# Minibinder design against a YlbF family regulator

The target is a YlbF family regulator from Clostridia, and the sequence used may represent a single domain. Its site is largely helical, mixing exposed hydrophobic side chains with acidic and basic ones, and includes the C-terminal tail.

Target sequence: MRRIDELKKEIIHEILNSEEYREYRRLQSEINRTPDLKRQVDEFRMRNFELQNSENVPDMFAAMENLNKEYADMRNQDIVNRYLMTEITFCRFMRDIYKDIAEAIDIDLDFLG

The starting binder has 69 residues and meets the site with three helices and a loop.

Starting sequence: SEAIERLYFFWRLVSGPDVDLSTESDRKLWKAALLLIAAEYRSLKDPSDKRMYRRVFRKLRRELRAASR

Predicted complex (target, then binder):
């Protein structure tokens, strides 16, 4: 086994034991215990993902406000608000790792823009 | 699907509120994400997965190019 494979296992272990990951998973588990809430959260996350990556949206801000209003009852629940915030926090934690790697590697990606 | 979950993760990594595409480090991160999305796209079989990968790729690349002006 290559040394890098050993290091990958070690960093995965540390990520899984991080407070950011544990808190995200704890809240996810709580939401998963309420099937109707889980369904609404998953629908909102998917629709938001699709909307923010849609082409030719004349007023993205208005479209996002309308989506937020459609799910307001769900989004205003404390557990959902906390869950969505921990997702952001965990993704920021992961982004810092990926960003350091990307900065260190000098692959010519100019063709991407 | 697992492919969409990975795509969502890549999108979340680059779309955070503290991302600043005026910095070389964030532009490099976006370029790396675009490369990975393109690489995975080639092996996808589900048409809906492929469609979503194309949408995210095109959106991110367009934003990257706009920030480079």
């Amino acid at each position: 086994m290559r040394r890098i494979d050993e290091l990958k296992k070690e960093i995965i272990h540390e990520i899984l034991n991080s407070e950011e990951y544990r808190e995200y998973r704890r809240l996810q588990s709580e939401i998963n215990r309420t099937p109707d809430l889980k369904r609404q959260v998953d629908e909102f996350r998917m629709r938001n993902f699709e909307l923010q990556n849609s082409e030719n949206v004349p007023d993205m801000f208005a479209a996002m406000e309308n989506l937020n209003k459609e799910y307001a009852d769900m989004r205003n629940q404390d557990i959902v608000n906390r869950y969505l915030m921990t997702e952001i926090t965990f993704c920021r934690f992961m982004r810092d790792i990926y960003k350091d790697i990307a900065e260190a590697i000098d692959i010519d990606l100019d063709f991407l823009g | 699907s697992e492919a969409i979950e990975r795509l969502y993760f890549f999108w979340r990594l680059v779309s955070g509120p503290d991302v600043d595409l005026s910095t070389e480090s964030d532009r490099k991160l976006w370029k790396a994400a675009l490369l990975l999305i393109a690489a995975e796209y080639r092996s996808l079989k589900d048409p809906s997965d492929k469609r979503m990968y194309r949408r995210v790729f095109r959106k991110l690349r367009r934003e990257l190019r706009a920030a480079s002006r």

All structures and outcomes here are computational predictions, and no effect on binding has been measured experimentally. Each trial makes substitutions in the incumbent, the best binder so far, and is compared with it.

## Contacts along the target's C-terminal region

Trial 1, Ile4Val/Lys31Met/Met52Arg, scores below the starting design. In helix 2, Met31 still touches target Leu109 but loses lysine's contact with target Leu112 and, being uncharged, the salt bridge to target Asp110. In helix 3, Arg52 trades packing against target Phe49 and Glu50 for a salt bridge to that glutamate. Val4 loses a marginal contact with target Phe49. Any of these losses could contribute.

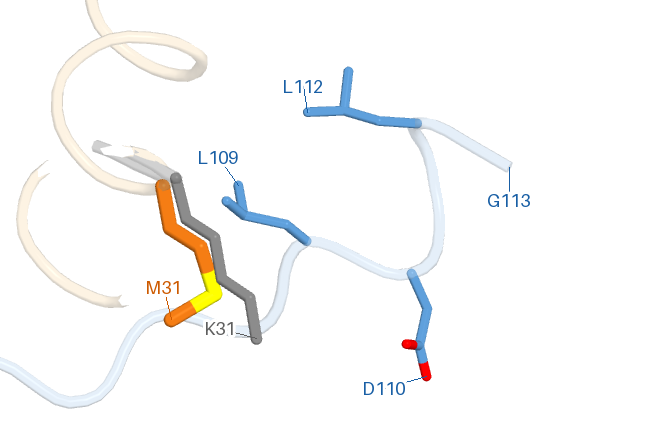
Lys31Met near target Leu109, Asp110, Leu112 and Gly113, with the old side chain gray, the new one orange and target residues blue. The close-ups each come from a single predicted structure, whose polar contacts are dashed; the text counts only contacts that most of the models share.

With Gly16Ser/Ala38Leu in trial 2, the modelled interface improves, and this becomes the incumbent. Loop residue Ser16 only grazes target Arg95, and position 38 in helix 2 has no steady target contact before or after. Elsewhere, the backbone of binder Arg12 gains a hydrogen bond to target Arg95, and binder Arg61 bonds to the backbone of target Phe111 and Leu112. The benefit may be indirect, through the binder's shape.

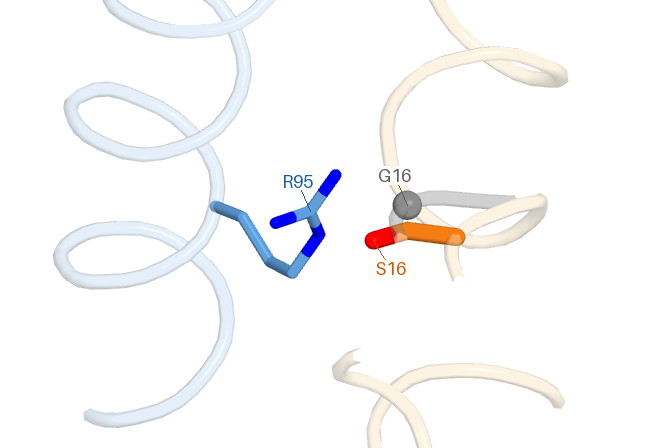
Gly16Ser beside target Arg95.

Trial 3, Asp26Gln/Arg61His, is expected to reduce affinity. Neutral Gln26 in helix 2 cannot keep the salt bridge to target Lys99. His61 in helix 3 retains the hydrogen bond to the backbone of target Leu112, but loses the packing there and the bond to target Phe111. Arginine's reach and multiple donors probably suit this stretch of backbone better.

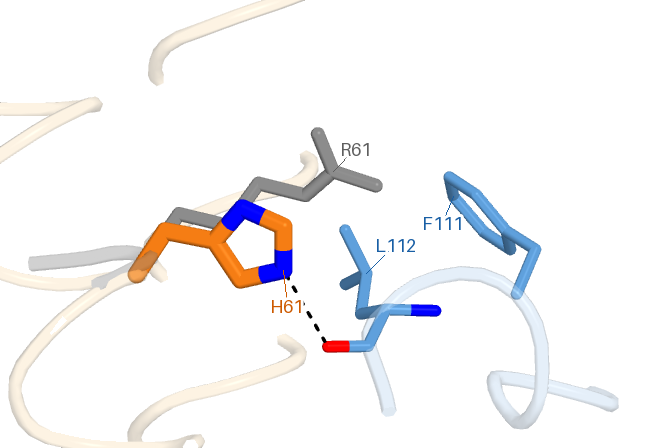
Arg61His with target Phe111 and Leu112.

Lys31Arg/Ala33Met ranks higher in trial 4, and both substitutions carry forward. Arg31 stays against target Leu109 and exchanges the salt bridge with target Asp110 for a hydrogen bond to the backbone of target Gly113. Also in helix 2, Met33 reaches target Tyr98, where alanine had no steady contact, plausibly adding useful hydrophobic burial. Binder Lys28 and Arg62 gain salt bridges to target Asp106 and Glu55, respectively.

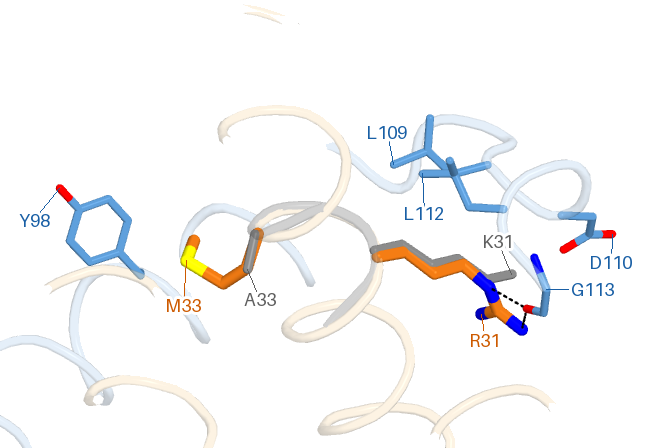
Lys31Arg and Ala33Met among target Tyr98, Leu109, Asp110, Leu112 and Gly113.

## Around target Phe49, Asn53 and the tail

In trial 5, Tyr8His/Lys59Leu is predicted to destabilize the complex. Tyr8 in helix 1 lies against target Phe49 and Glu87 and hydrogen-bonds to the glutamate, while the shorter histidine keeps only the phenylalanine contact. Leu59 in helix 3 touches target Asn53 but cannot donate lysine's hydrogen bond to the backbone of target Gln52. Both positions thus give up a polar interaction, a likely cost.

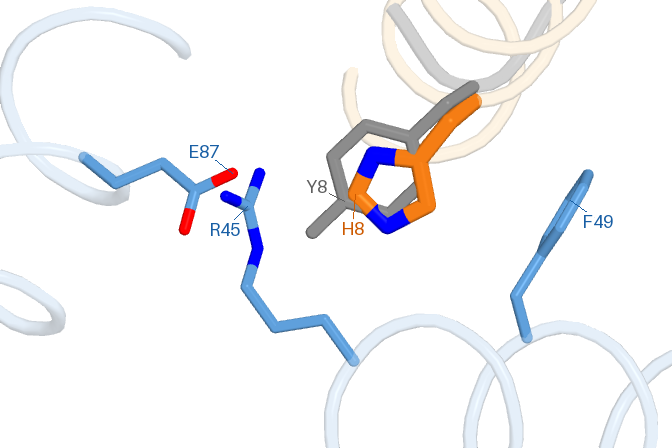
Tyr8His with target Arg45, Phe49 and Glu87.

The modelled interface deteriorates in trial 6, Arg31Ser/Arg55Asp. Ser31 still contacts target Leu109 but no longer bonds to the backbone of target Gly113. In helix 3, Asp55 hardly reaches target Asn53, against which arginine had packed. Like methionine earlier, serine at 31 makes no polar link to the tail, suggesting that a long, basic side chain suits the position.

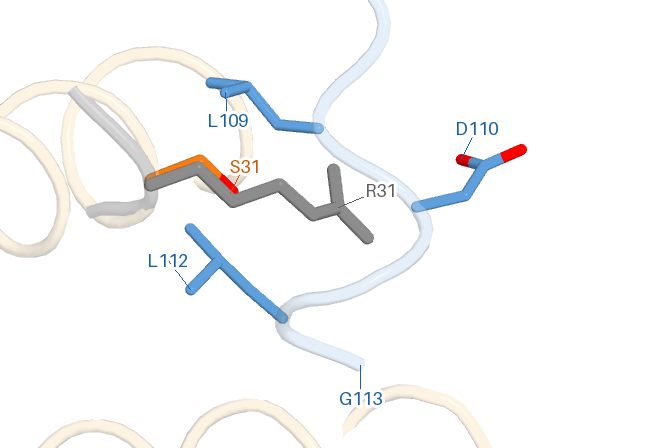
Arg31Ser near target Leu109, Asp110, Leu112 and Gly113.

Trial 7 combines Phe9Asn/Met33Ile/Lys59His and ranks lower. Ile33 preserves the contact with target Tyr98, and His59 keeps the bond to the backbone of target Gln52 while adding contact with target Asn53. The clearest loss is in helix 1, where small, polar Asn9 abandons phenylalanine's packing against target Met94 and Tyr98. That is the likeliest cause, although the salt bridge from binder Lys28 also disappears.

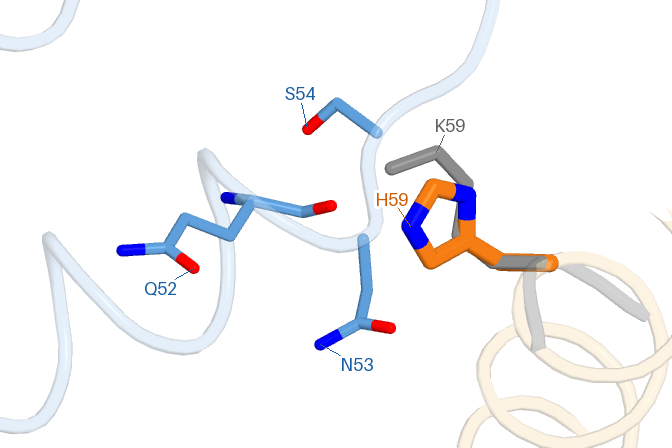
Lys59His beside target Gln52, Asn53 and Ser54.

Leu7Met/Arg55Glu, trial 8, scores below the incumbent. Met7 in helix 1 rests on target Phe49 just as leucine does, whereas Glu55 in the binder loses contact with target Asn53. Salt bridges from binder Arg12 and Arg58 also vanish. Both acids tried at binder position 55 weaken the same contact, perhaps because they are shorter than arginine and the nearby target surface is already acidic.

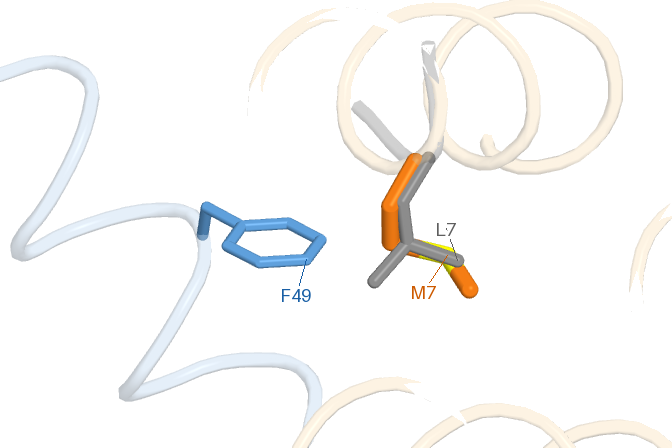
Leu7Met against target Phe49.

## The central patch around target Cys91 and Tyr98

Trial 9, Arg12Ser/Thr23Val/Leu35Trp, is expected to enhance affinity and supplies the next incumbent. In helix 1, Ser12 gives up arginine's salt bridge to target Glu87 and its packing on target Cys91, and instead bonds through its backbone to target Arg95. Loop position 23 remains without steady contact. In helix 2, the broad ring of Trp35 covers target Ile107 as well as Leu109, which leucine already touched. That added coverage may explain the gain, but no substitution is tested alone.

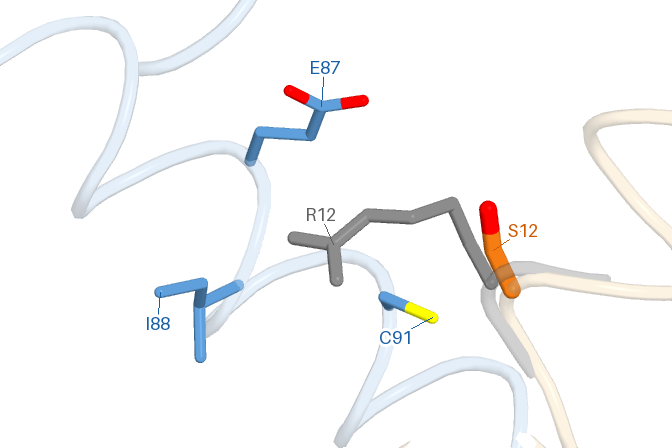
Arg12Ser near target Glu87, Ile88 and Cys91.

In trial 10, Trp11Pro/Met33Trp ranks far lower. Pro11 loses all of tryptophan's packing against target Phe49 and Gln52, and proline may also distort helix 1 because it lacks a backbone amide hydrogen. Consistent with this, binder Phe9 leaves target Tyr98, and binder Ser12 and Ser15 lose hydrogen bonds. Trp33 touches target Arg95 as well as Tyr98, though its bulk could also be displacing Phe9.

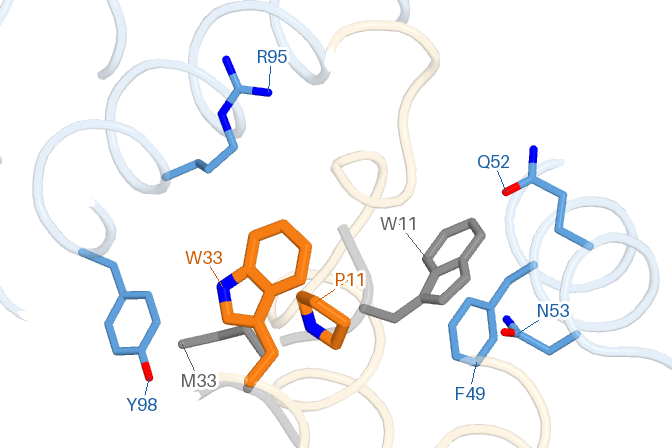
Trp11Pro and Met33Trp with target Phe49, Gln52, Asn53, Arg95 and Tyr98.

Asp26Ser/Val56Met, trial 11, is predicted to destabilize the complex substantially. Ser26 forfeits the salt bridge to target Lys99. Met56 in helix 3 keeps valine's contacts with target Phe49 and Asn53 and adds a backbone hydrogen bond to the latter. Salt bridges also break between binder Asp18 and target Arg95 and between binder Lys28 and target Asp106. Lost charge pairing may be responsible, though the larger methionine could also shift the fit.

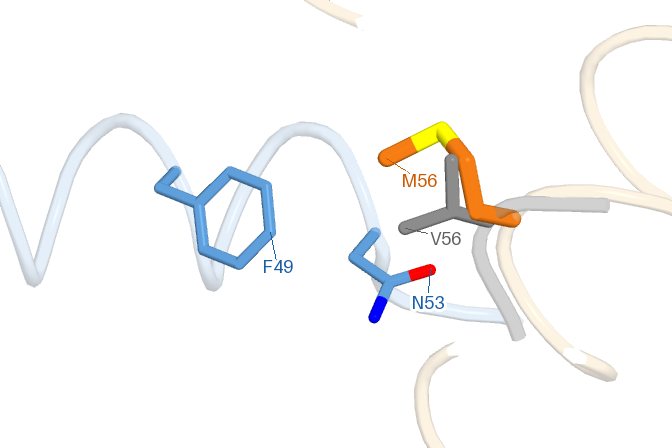
Val56Met against target Phe49 and Asn53.

The modelled interface deteriorates sharply with Phe9Leu/Leu34Phe in trial 12. Leu9, although hydrophobic, makes no steady contact with target Met94 or Tyr98. Phe34 in helix 2 packs against target Leu112 as leucine did, while polar contacts from binder Ser12 and Ser15 drop out. Since asparagine also loses the packing at position 9, an aromatic ring appears to matter there, though crowding by Phe34 cannot be excluded.

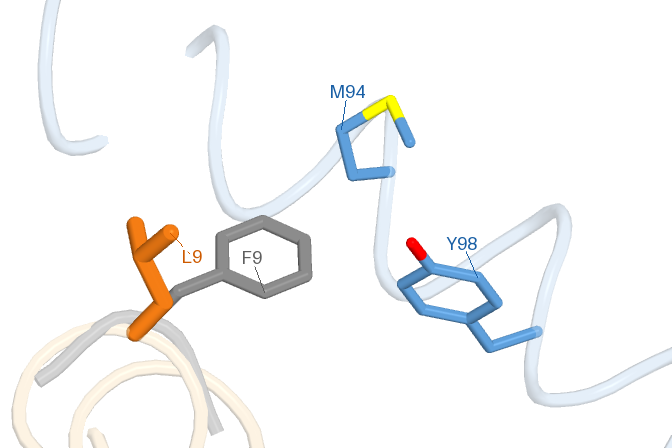
Phe9Leu with target Met94 and Tyr98.

Trial 13, Ser12Val/Met52Lys, is expected to reduce affinity. Val12 touches target Cys91 but loses the backbone bond to target Arg95. Lys52 makes no steady contact, leaving behind methionine's packing on target Phe49 and Glu50. Both basic replacements at binder position 52 lose this packing, which suggests that covering the aromatic ring matters more than offering a charge to the glutamate.

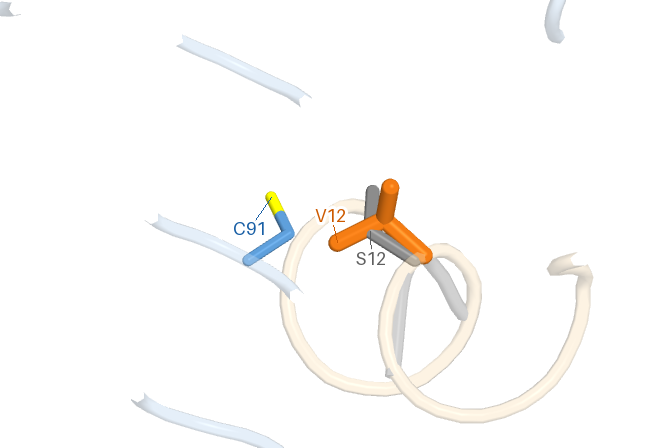
Ser12Val beside target Cys91.

## The charged face from target Arg92 to Glu103

Phe10Lys/Ser25Lys scores above the incumbent in trial 14 and replaces it. Position 10 in helix 1 has no steady target contact with either residue. In helix 2, Ser25 had hydrogen-bonded to target Lys99, whereas the longer Lys25 lies along target Lys99 and Glu103 and forms salt bridges with target Asp100 and Glu103. Matching this acidic patch is the most plausible source of the gain.

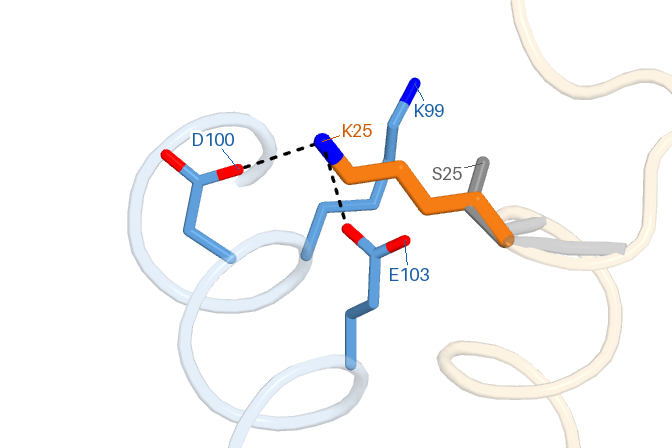
Ser25Lys with target Lys99, Asp100 and Glu103.

For trial 15, Tyr8Asn/Leu29Met, the prediction is a less stable complex. Asn8, like histidine before it, keeps contact with target Phe49 but loses the hydrogen bond to target Glu87. Met29 in helix 2 stays against target Arg95 and Lys99 yet leaves target Tyr98. Leucine's branched shape may fill this space better than a flexible chain.

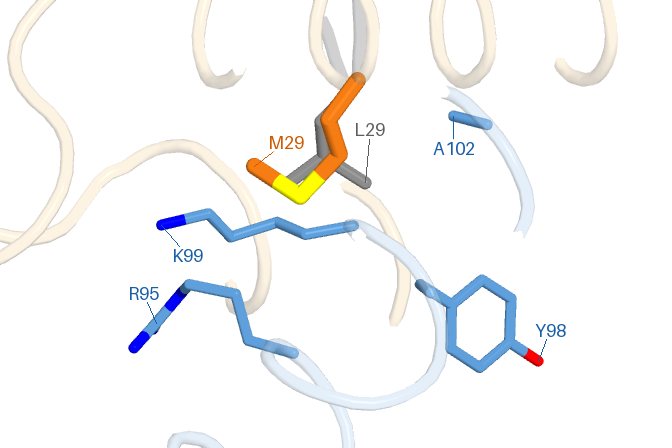
Leu29Met among target Arg95, Tyr98, Lys99 and Ala102.

Trial 16, Ser12Ala/Asp26Glu, ranks lower. Glu26 preserves the salt bridge to target Lys99 and adds packing against it, while Ala12 only brushes target Cys91 and loses the backbone bond to target Arg95. That loss offers the more visible explanation, but glutamate's extra flexibility may also carry a cost.

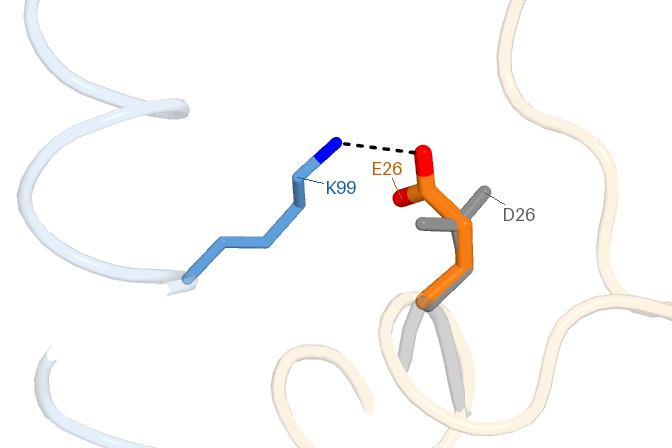
Asp26Glu beside target Lys99.

Ser12Leu/Asp18Tyr scores below the incumbent in trial 17. Leu12 packs against target Glu87 and, like valine and alanine, lacks the backbone bond to target Arg95. In the loop, Tyr18 touches and hydrogen-bonds to target Arg92 but surrenders aspartate's salt bridges to target Arg92 and Arg95. A neutral ring is probably a poorer partner for these positive charges.

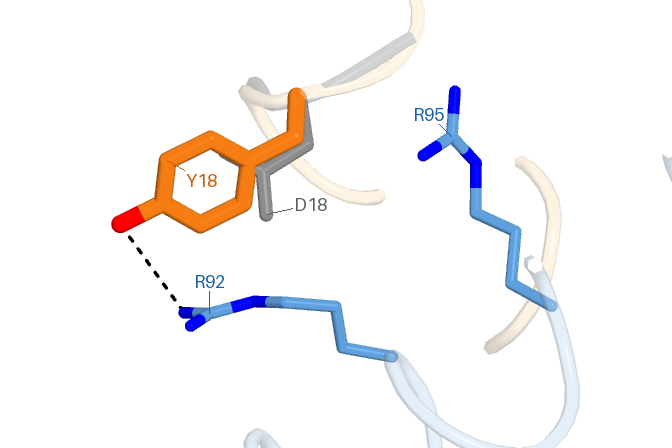
Asp18Tyr with target Arg92 and Arg95.

## The final complex

The best design overall comes from trial 14 and carries Phe10Lys/Arg12Ser/Gly16Ser/Thr23Val/Ser25Lys/Lys31Arg/Ala33Met/Leu35Trp/Ala38Leu. It ranks far above the starting design, and its interface is predicted with confidence.

Final sequence: SEAIERLYFKWSLVSSPDVDLSVEKDRKLWRAMLWLILAEYRSLKDPSDKRMYRRVFRKLRRELRAASR

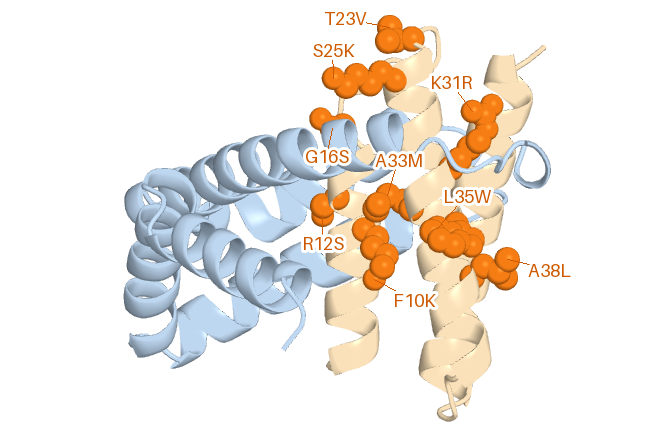
The final complex, with the target pale blue, the binder pale orange and side chains that differ from the start shown as orange spheres.

## What this target wants from a binder

The predictions favor hydrophobic coverage of three regions, with the caveat that substitutions are always tested in combination. Target Phe49 takes binder Leu7, Tyr8, Trp11, Met52 and Val56, with tyrosine also reaching target Glu87. The patch at target Met94 and Tyr98 suits aromatic Phe9 alongside aliphatic Leu13, Leu29 and Met33 from the binder. Target Ile107, Leu109 and Leu112 are covered by binder Trp35 and Leu34.

Around these regions, the models favor complementary charge: binder Asp18 for target Arg92 and Arg95, binder Asp26 for target Lys99, and binder Lys25 for target Asp100 and Glu103. Long donors suit exposed target backbone, with binder Arg31 and Arg61 at the tail and binder Lys59 at target Gln52. Serine is preferred at binder position 12, perhaps because it helps position the backbone toward target Arg95.

In the binder, the predictions argue against proline at 11, smaller side chains at 8 and 9, basic residues at 52, acids at 55, nonpolar residues at 12, and removing the charge at 18, 26 or 31.